Biochemist: A helical phenylalanine, ringed by antibody aromatics, marks our site on sporulation initiation phosphotransferase F from Flavobacteriaceae.

The target is: MTINTICIIDDDPIFVFGSKILLRNNSFASDYLICQNGKEALDVITPLIESEESLPEVIFLDLNMPIMDGWEFLDEFGKLSEENNIRIYILSSSVDSRDIERAKNYGMVNGFIAKPLTDAKIKELAQEIEG

The starting antibody Fv is: VH: EVQLEESGPELVKPGASVKISCKASGYNLTRSWINWLRQKPGQGLEWIGWVANTLKHYNEKFKDKATLTADTSSSIVYMHLSSLTSDDNAVYFCTRERSFDYLDYWGEGTLLTVSS VL: DILMTQTPLSLPVSLGDQASISCRSSQSELPEILSNFIEWYLQKPGQSPTLLIYKGSTRYSGVPDRFSGSGSGTDFTLKISRVEAEDLGVYYCFQGLSLSYTFGAGTKLEVK

Predicted structure:
Amino acid sequence: MTINTICIIDDDPIFVFGSKILLRNNSFASDYLICQNGKEALDVITPLIESEESLPEVIFLDLNMPIMDGWEFLDEFGKLSEENNIRIYILSSSVDSRDIERAKNYGMVNGFIAKPLTDAKIKELAQEIEG
Amino acid sequence: EVQLEESGPELVKPGASVKISCKASGYNLTRSWINWLRQKPGQGLEWIGWVANTLKHYNEKFKDKATLTADTSSSIVYMHLSSLTSDDNAVYFCTRERSFDYLDYWGEGTLLTVSS
Amino acid sequence: DILMTQTPLSLPVSLGDQASISCRSSQSELPEILSNFIEWYLQKPGQSPTLLIYKGSTRYSGVPDRFSGSGSGTDFTLKISRVEAEDLGVYYCFQGLSLSYTFGAGTKLEVK
Repeated sequence: MTINTICIIDDDPIFVFGSKILLRNNSFASDYLICQNGKEALDVITPLIESEESLPEVIFLDLNMPIMDGWEFLDEFGKLSEENNIRIYILSSSVDSRDIERAKNYGMVNGFIAKPLTDAKIKELAQEIEG
Repeated sequence: EVQLEESGPELVKPGASVKISCKASGYNLTRSWINWLRQKPGQGLEWIGWVANTLKHYNEKFKDKATLTADTSSSIVYMHLSSLTSDDNAVYFCTRERSFDYLDYWGEGTLLTVSS
Repeated sequence: DILMTQTPLSLPVSLGDQASISCRSSQSELPEILSNFIEWYLQKPGQSPTLLIYKGSTRYSGVPDRFSGSGSGTDFTLKISRVEAEDLGVYYCFQGLSLSYTFGAGTKLEVK
């Protein structure tokens, strides 16, 4: 299985650039959708889910963002179609056990990753997604 | 077909500001990075900054000179240049960065002339 | 910032000659992946630049096979096996690995 499109939802341009470099170098995906907050992400993704065209197969979701944070995004995203194959990985600057337990309440969340993304983690995720 | 249409030539006085536009058509602006570059007469290319959807990053040299904005609903990216001097005389290009860091479509360039 | 040093700055040739342009990076912290972020552009007189090579050696769609890119570490080369009149102009190398993208100063390919 080849990942075609991923979405990165994060307001930090340095993290986004660094992640793009690592993901590109590992050929993780063919296309990259960048959103600065949860609201921007919903505005872009919701029409795609409703039409089932050009859906991102993986979402990397930061928790702390202005306007609409990562938890608010998950709440709104969960109201959309139940049957999509989008994998969501939460990104956090620190790993808080309360956040990990909270994330388990969201069936669409596939994992919780400490920032920054690393070459090793990206390879691990690619293997997990392929099977 | 993908096109980047830049605004026309600008003739301005020293100390003025200018806003250059880059209208994208034939693709979804939110799915690419728009880069801005400068080329002074007879010189090479200098990178100014990029905008990805609404997220921005600048060359340190230009962060007090240039401000990038995007209007994704109209598919236009803007570059505002302030406190202009004759050192800013150049052609300014916008260009689309495909997802894997190549610049595949370029605007025709906007000539900026700062003169008295 | 990563400095990209191009040599030569001017390259006079006869049509049909082989041409070779060198680009060297000042940055060596990630030399094993830098080639994946090296690109070559041609700017013909009065025109916008156009992409020739990306990922160090991959020709962009429609680029003739007389153009080839190579290199690793911090040293990269663009070769033109048989220069044609349409190949004249200024060639730029580019790196997209660092937060600040940089171009080489350019190499002007011109007829002797």

Structural biologist: That is F17, on a helix that also presents K20, I21 and R24, beside a strand running from D31 to C35. All structures here are predicted, and every binding outcome is computed from their interfaces rather than measured. Numbering is sequential along each chain; binder residues carry VH or VL, and unlabelled ones are the target's.

Biochemist: VH W50 rests against P13 and F17, while VL N36 hydrogen-bonds to N25 and, through its backbone, R24. How does VH W50M + VL N36W compare with our starting baseline?

Structural biologist: It probably underperforms by a wide margin. No reliable binding arrangement emerges. Losing an aromatic platform or crowding a polar contact could each be responsible.

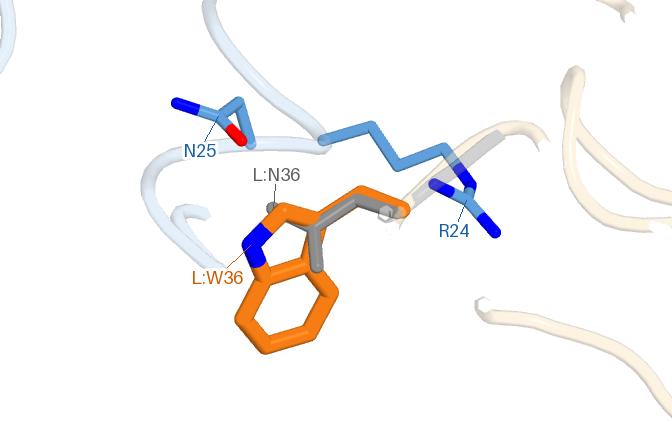
VL N36W overlaid on the earlier pose near R24 and N25, with the old side chain gray, the new one orange and target residues blue. Dashes in these pictures mark polar contacts in a single prediction; a bond that most other predictions lack is treated as absent in the text.

Biochemist: VH S99 hydrogen-bonds to D31; VL Y101 touches F17 and hydrogen-bonds to K20. Which way does affinity move with VH S99G + VL Y101G?

Structural biologist: Downward, in the prediction. Neither glycine holds a lasting contact. The missing side chains likely explain this, though their shares cannot be separated.

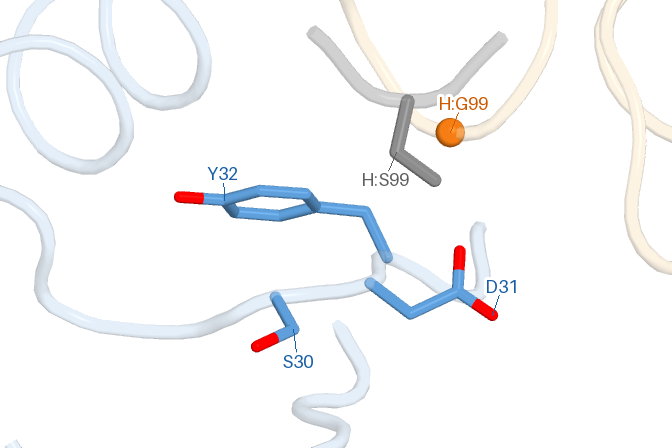
VH S99G beside S30, D31 and Y32.

Biochemist: VH L55 nestles among D11, P13, V16 and Q36, and VL S98 grazes F17. Which binds more strongly, VH L55T + VL S98G or the baseline?

Structural biologist: The baseline is predicted to be much stronger. The variant cannot be placed with confidence. Threonine may underfill the leucine's patch, and glycine may loosen the VL loop.

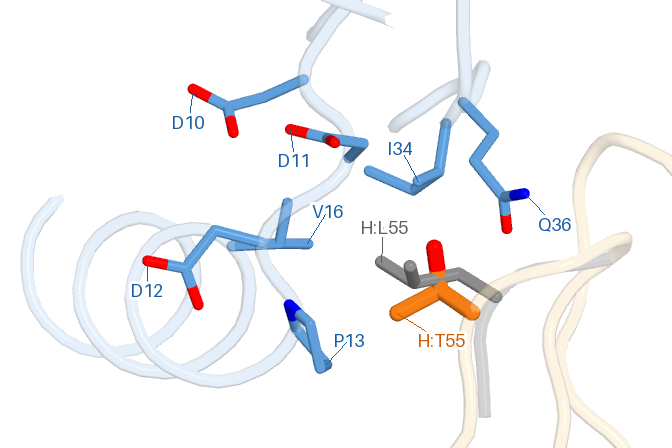
VH L55T overlaid on the earlier pose near D11, P13, V16 and Q36.

Biochemist: VL G96 only brushes F17 and I21. How does VL G96K fare?

Structural biologist: It probably falls below the baseline. Lysine adds no firm contact, and VL L99 loses I14, suggesting that a long side chain disturbs this loop.

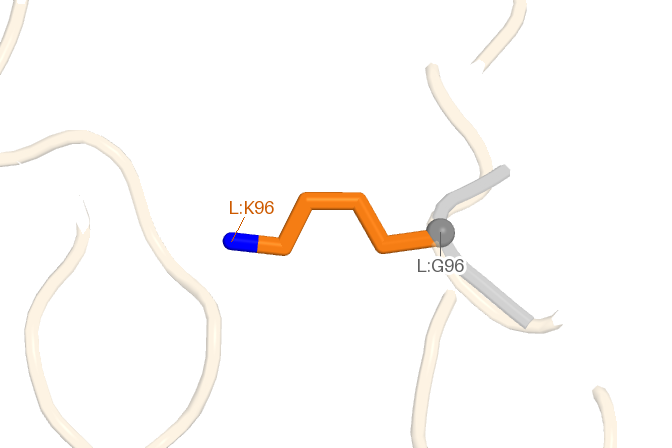
VL G96K, with no target residue near enough to draw.

Biochemist: VH L29 has no stable target contact, and VH S99 has its bond to D31. Where does VH L29F + VH S99L take affinity?

Structural biologist: Upward, as modelled, making this the new baseline. VH F29 stays off the target, but VH L99 lies against A29, S30, D31 and Y32. VH R31 gains a hydrogen bond to T5, and VH W33 one to Y32, while some packing elsewhere goes. Leucine's broader surface plausibly helps, though this pair cannot assign credit.

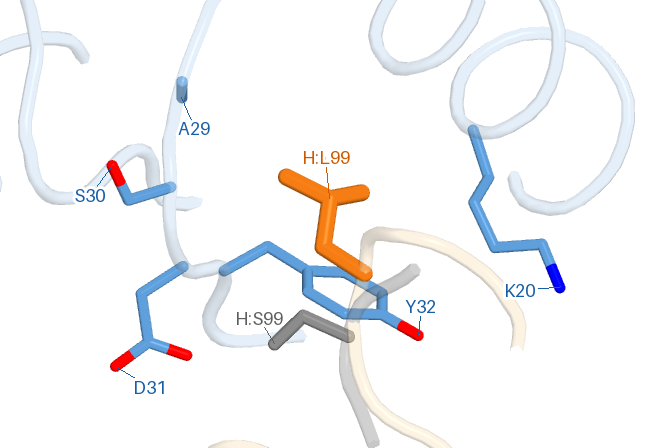
VH S99L among K20, A29, S30, D31 and Y32.

Biochemist: VH K56 scarcely reaches P13. How does VH K56Y rank against that baseline?

Structural biologist: The baseline is expected to bind far more strongly. Tyrosine also just skims P13, and VH L99 loses A29. Those small changes don't explain so large a drop.

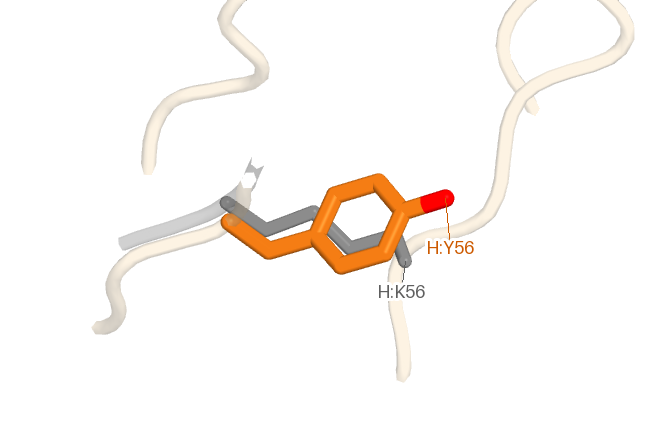
VH K56Y, with no target residue within drawing range.

Biochemist: VH L55 covers its patch, now including I34. VH F100 touches S30, and its backbone bonds to R24. What does VH L55P + VH F100I do?

Structural biologist: It probably does much worse, and yields no dependable pose. Proline might distort CDR-H2, or branched isoleucine might fit CDR-H3 poorly.

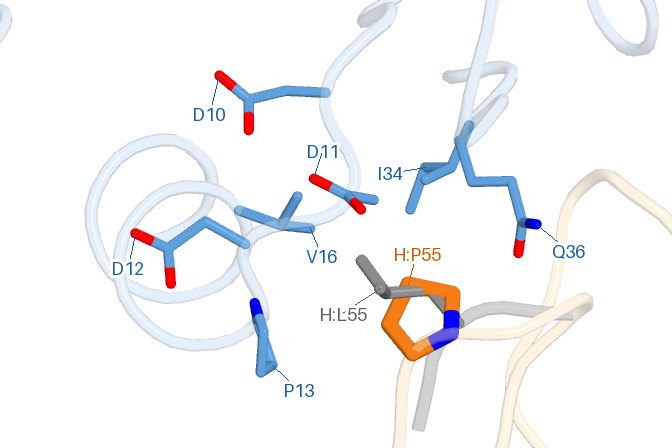
VH L55P near D11, P13, V16, I34 and Q36.

Biochemist: VH W50 meets P13 and F17; VL Y101 meets F17 and K20. Which way does affinity go with VH W50F + VL Y101F?

Structural biologist: Sharply downward, by prediction, with no convincing complex. Both remain aromatic, so the larger tryptophan ring, the tyrosine hydroxyl that can bond to K20, or both seem to matter.

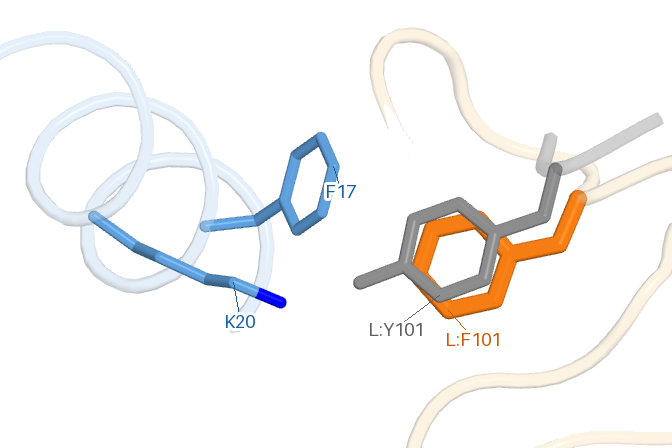
VL Y101F beside F17 and K20.

Biochemist: VH S32 makes no persistent contact. Which is stronger, VH S32E or the baseline?

Structural biologist: The baseline, as computed. The glutamate lands near D31, VH W33 loses Y32, and VH L99 loses A29. Repulsion between the two acids likely unsettles their neighbors.

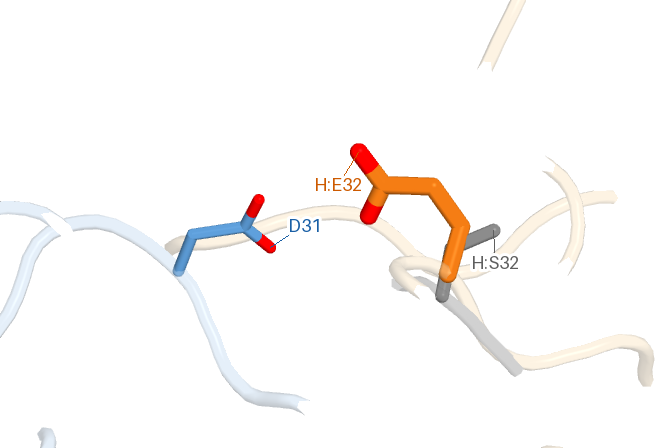
VH S32E near D31.

Biochemist: VL N36 hydrogen-bonds to R24 and N25. How does VL N36F perform?

Structural biologist: Probably far below the baseline. Its placement on the target is uncertain. As in the variant containing tryptophan here, a bulky ring seems a poor replacement for a small amide facing N25.

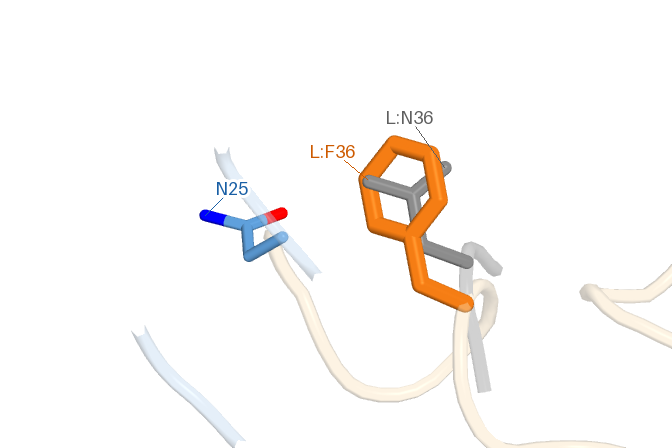
VL N36F next to N25.

Biochemist: VH F100 leans on S30, with its backbone bonded to R24. Where does affinity move with VH F100Q?

Structural biologist: Predicted affinity rises, and this becomes the baseline. Glutamine keeps S30 and hydrogen-bonds to the backbone of A29. VH L99 gains K20 and L23, although VH N53 loses its bond to E40 and VH D101 a salt bridge to K20. An amide probably suits this target loop because it can satisfy backbone groups that a phenyl ring cannot.

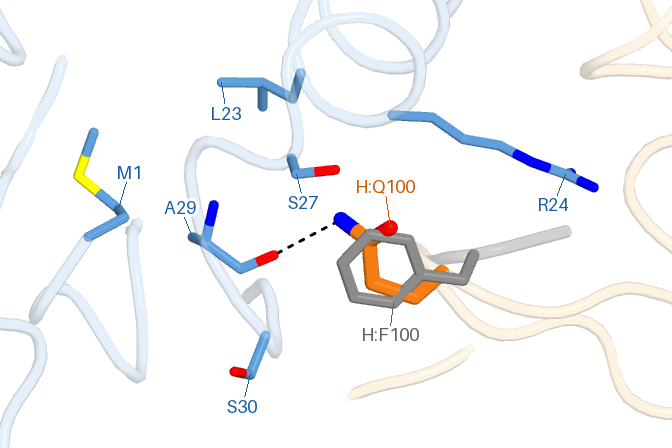
VH F100Q among L23, R24, A29 and S30.

Biochemist: VH Q100 now engages A29 and S30, while VL G96 skims F17 and I21. How does VH Q100D + VL G96F rank?

Structural biologist: The baseline is predicted to bind much more strongly. Aspartate bonds to R24 through its backbone but loses A29. VL F96 presses on R24, which now sits near the like-charged VL K55. VH W33 loses F17, and VH L99 loses K20 and L23. Both the missing amide donor and the added bulk could contribute.

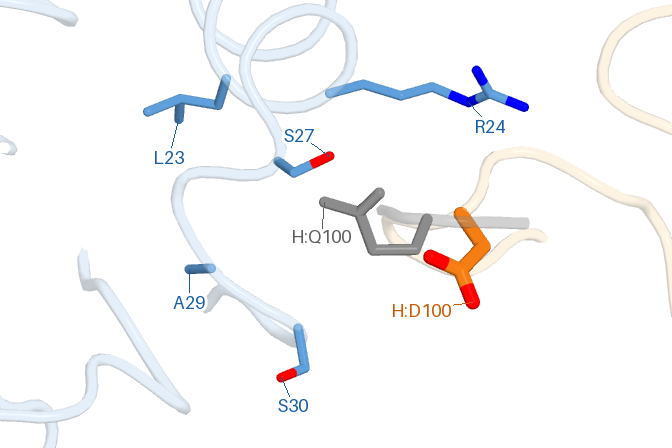
VH Q100D near R24, S27, A29 and S30.

Biochemist: VH N28 has no consistent contact, VH T54 hydrogen-bonds to Q36 and E40, and VH R98 now only grazes Y32. What is the effect of VH N28S + VH T54S + VH R98S?

Structural biologist: It probably underperforms the baseline. VH S28 remains unengaged, and VH S98 brushes R24 and Y32. VH S54 keeps the E40 bond but merely rests against Q36. These contacts identify no clear cause.

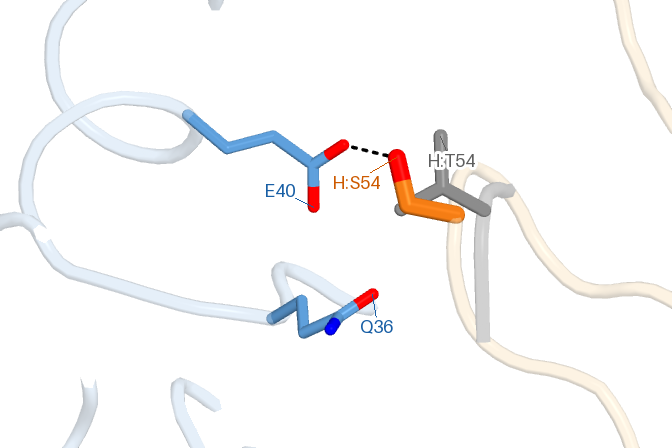
VH T54S beside Q36 and E40.

Biochemist: VH Y102 lightly touches R24. With the same starting contacts at the other two positions, which way does VH T54S + VH R98S + VH Y102G move affinity?

Structural biologist: Upward in the prediction, so all three enter the baseline. The serines behave as before, and glycine still just skims R24. VH Q100 gains M1, while VH L99 loses K20. The contrast with the previous variant points to removing the tyrosine, keeping VH N28, or both. Glycine might let CDR-H3 settle better, but the contacts don't establish that.

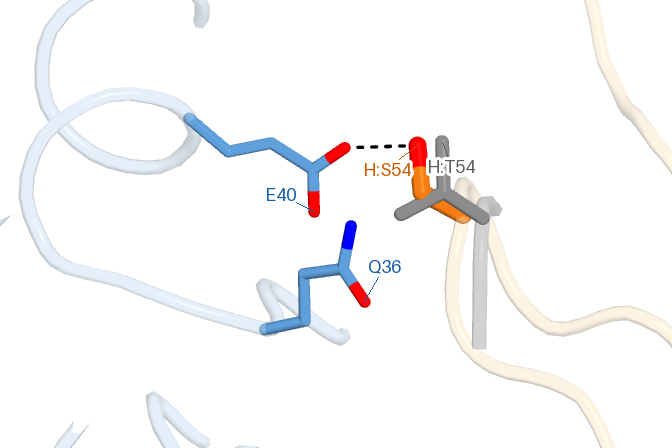
VH T54S with Q36 and E40.

Biochemist: VL F37 lies across I21, R24 and N25, and VL S98 brushes F17. Is VL F37N + VL S98P or the baseline stronger?

Structural biologist: The baseline, as modelled. VL N37 hydrogen-bonds to R24, and VL P98 meets I14 and F17. Other contacts appear too, but VH W33 loses I34, and VH L99 loses L23 and its bond to R24. The gains may not repay these losses and the missing aromatic cover on the helix.

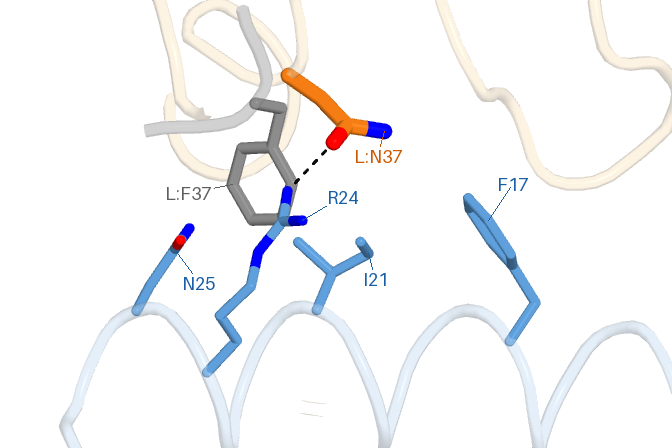
VL F37N among F17, I21, R24 and N25.

Biochemist: VH L99 contacts L23, R24, A29, D31 and Y32. How does the reversion VH L99S compare?

Structural biologist: It is predicted to fall short of the baseline. Serine retains only Y32; VH W33 loses its packing there, and VL N36 its bond to R24. This substitution isolates the leucine's value, which likely comes from bridging helix and strand.

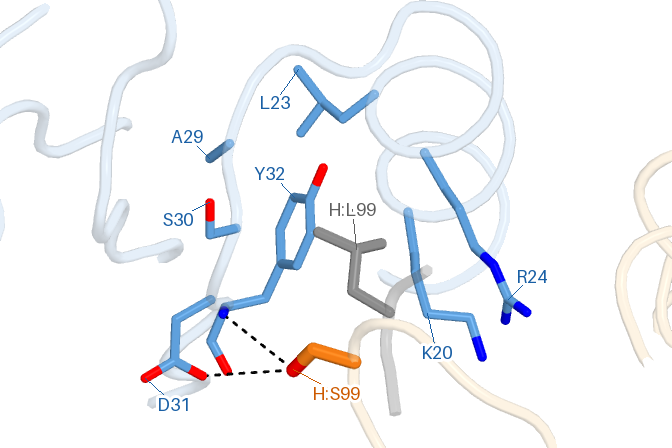
VH L99S near L23, R24, A29, D31 and Y32.

Biochemist: VH R31 engages T5, D31 and the backbone of target S54. VH W33 spans V16, F17, K20, Y32 and I34, and VH L99 bridges helix and strand. Where does affinity go with VH R31H + VH W33Y + VH L99Q?

Structural biologist: Steeply downward, by prediction, with no trustworthy pose. Histidine's shorter reach, tyrosine's smaller ring and glutamine's polarity are all possible causes.

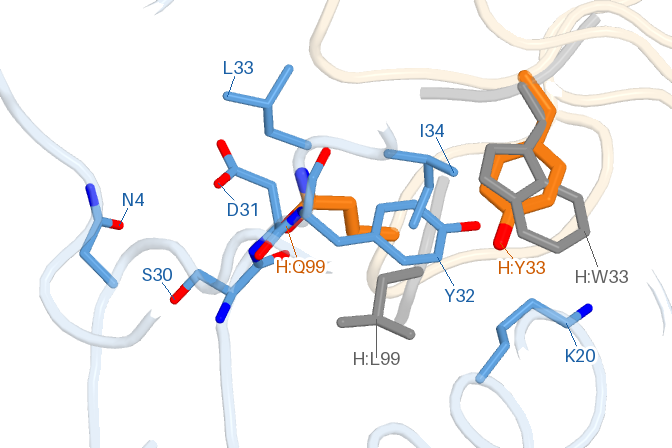
VH L99Q and VH W33Y overlaid on the earlier pose near K20, D31, Y32 and I34.

Biochemist: Which design stands highest overall?

Structural biologist: The one carrying VH L29F + VH T54S + VH R98S + VH S99L + VH F100Q + VH Y102G, with VL unchanged. It is predicted to bind far better than the start, with a confidently modelled interface.

Its sequence is: VH: EVQLEESGPELVKPGASVKISCKASGYNFTRSWINWLRQKPGQGLEWIGWVANSLKHYNEKFKDKATLTADTSSSIVYMHLSSLTSDDNAVYFCTRESLQDGLDYWGEGTLLTVSS VL: DILMTQTPLSLPVSLGDQASISCRSSQSELPEILSNFIEWYLQKPGQSPTLLIYKGSTRYSGVPDRFSGSGSGTDFTLKISRVEAEDLGVYYCFQGLSLSYTFGAGTKLEVK

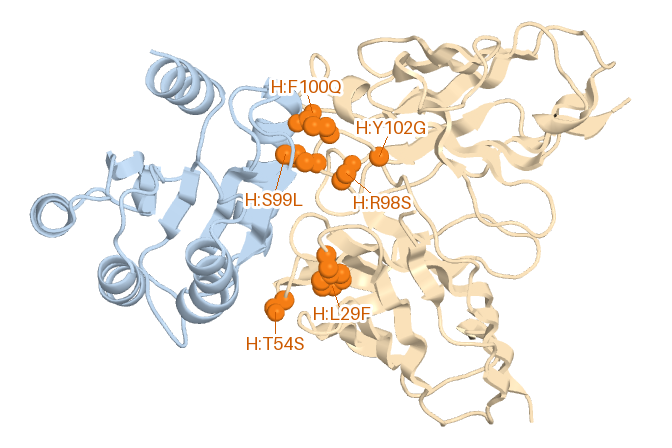
The final complex, with the target pale blue, the binder pale orange and side chains that differ from the start as orange spheres.

Biochemist: So what does this target want from a binder?

Structural biologist: The predictions favor broad hydrophobic cover along the helix: VH W33 and VL Y101 at F17, VH W50 and VH L55 at P13, and VL F37 at I21. Evidence for these comes from contacts and combined substitutions. Single substitutions support leucine at VH 99 between helix and strand, glutamine at VH 100 for the A29 backbone, and asparagine at VL 36 facing N25. The model also pairs VH E97 with K20 and VL E39 with R24, though neither acid is varied.

The predictions disfavor an acid at VH 32 near D31, bulky side chains at VL 36 or VL 96, and tyrosine at VH 56. They favor keeping the aromatic cover intact while fitting CDR-H3 to the target loop with aliphatic packing and a neutral hydrogen-bond donor.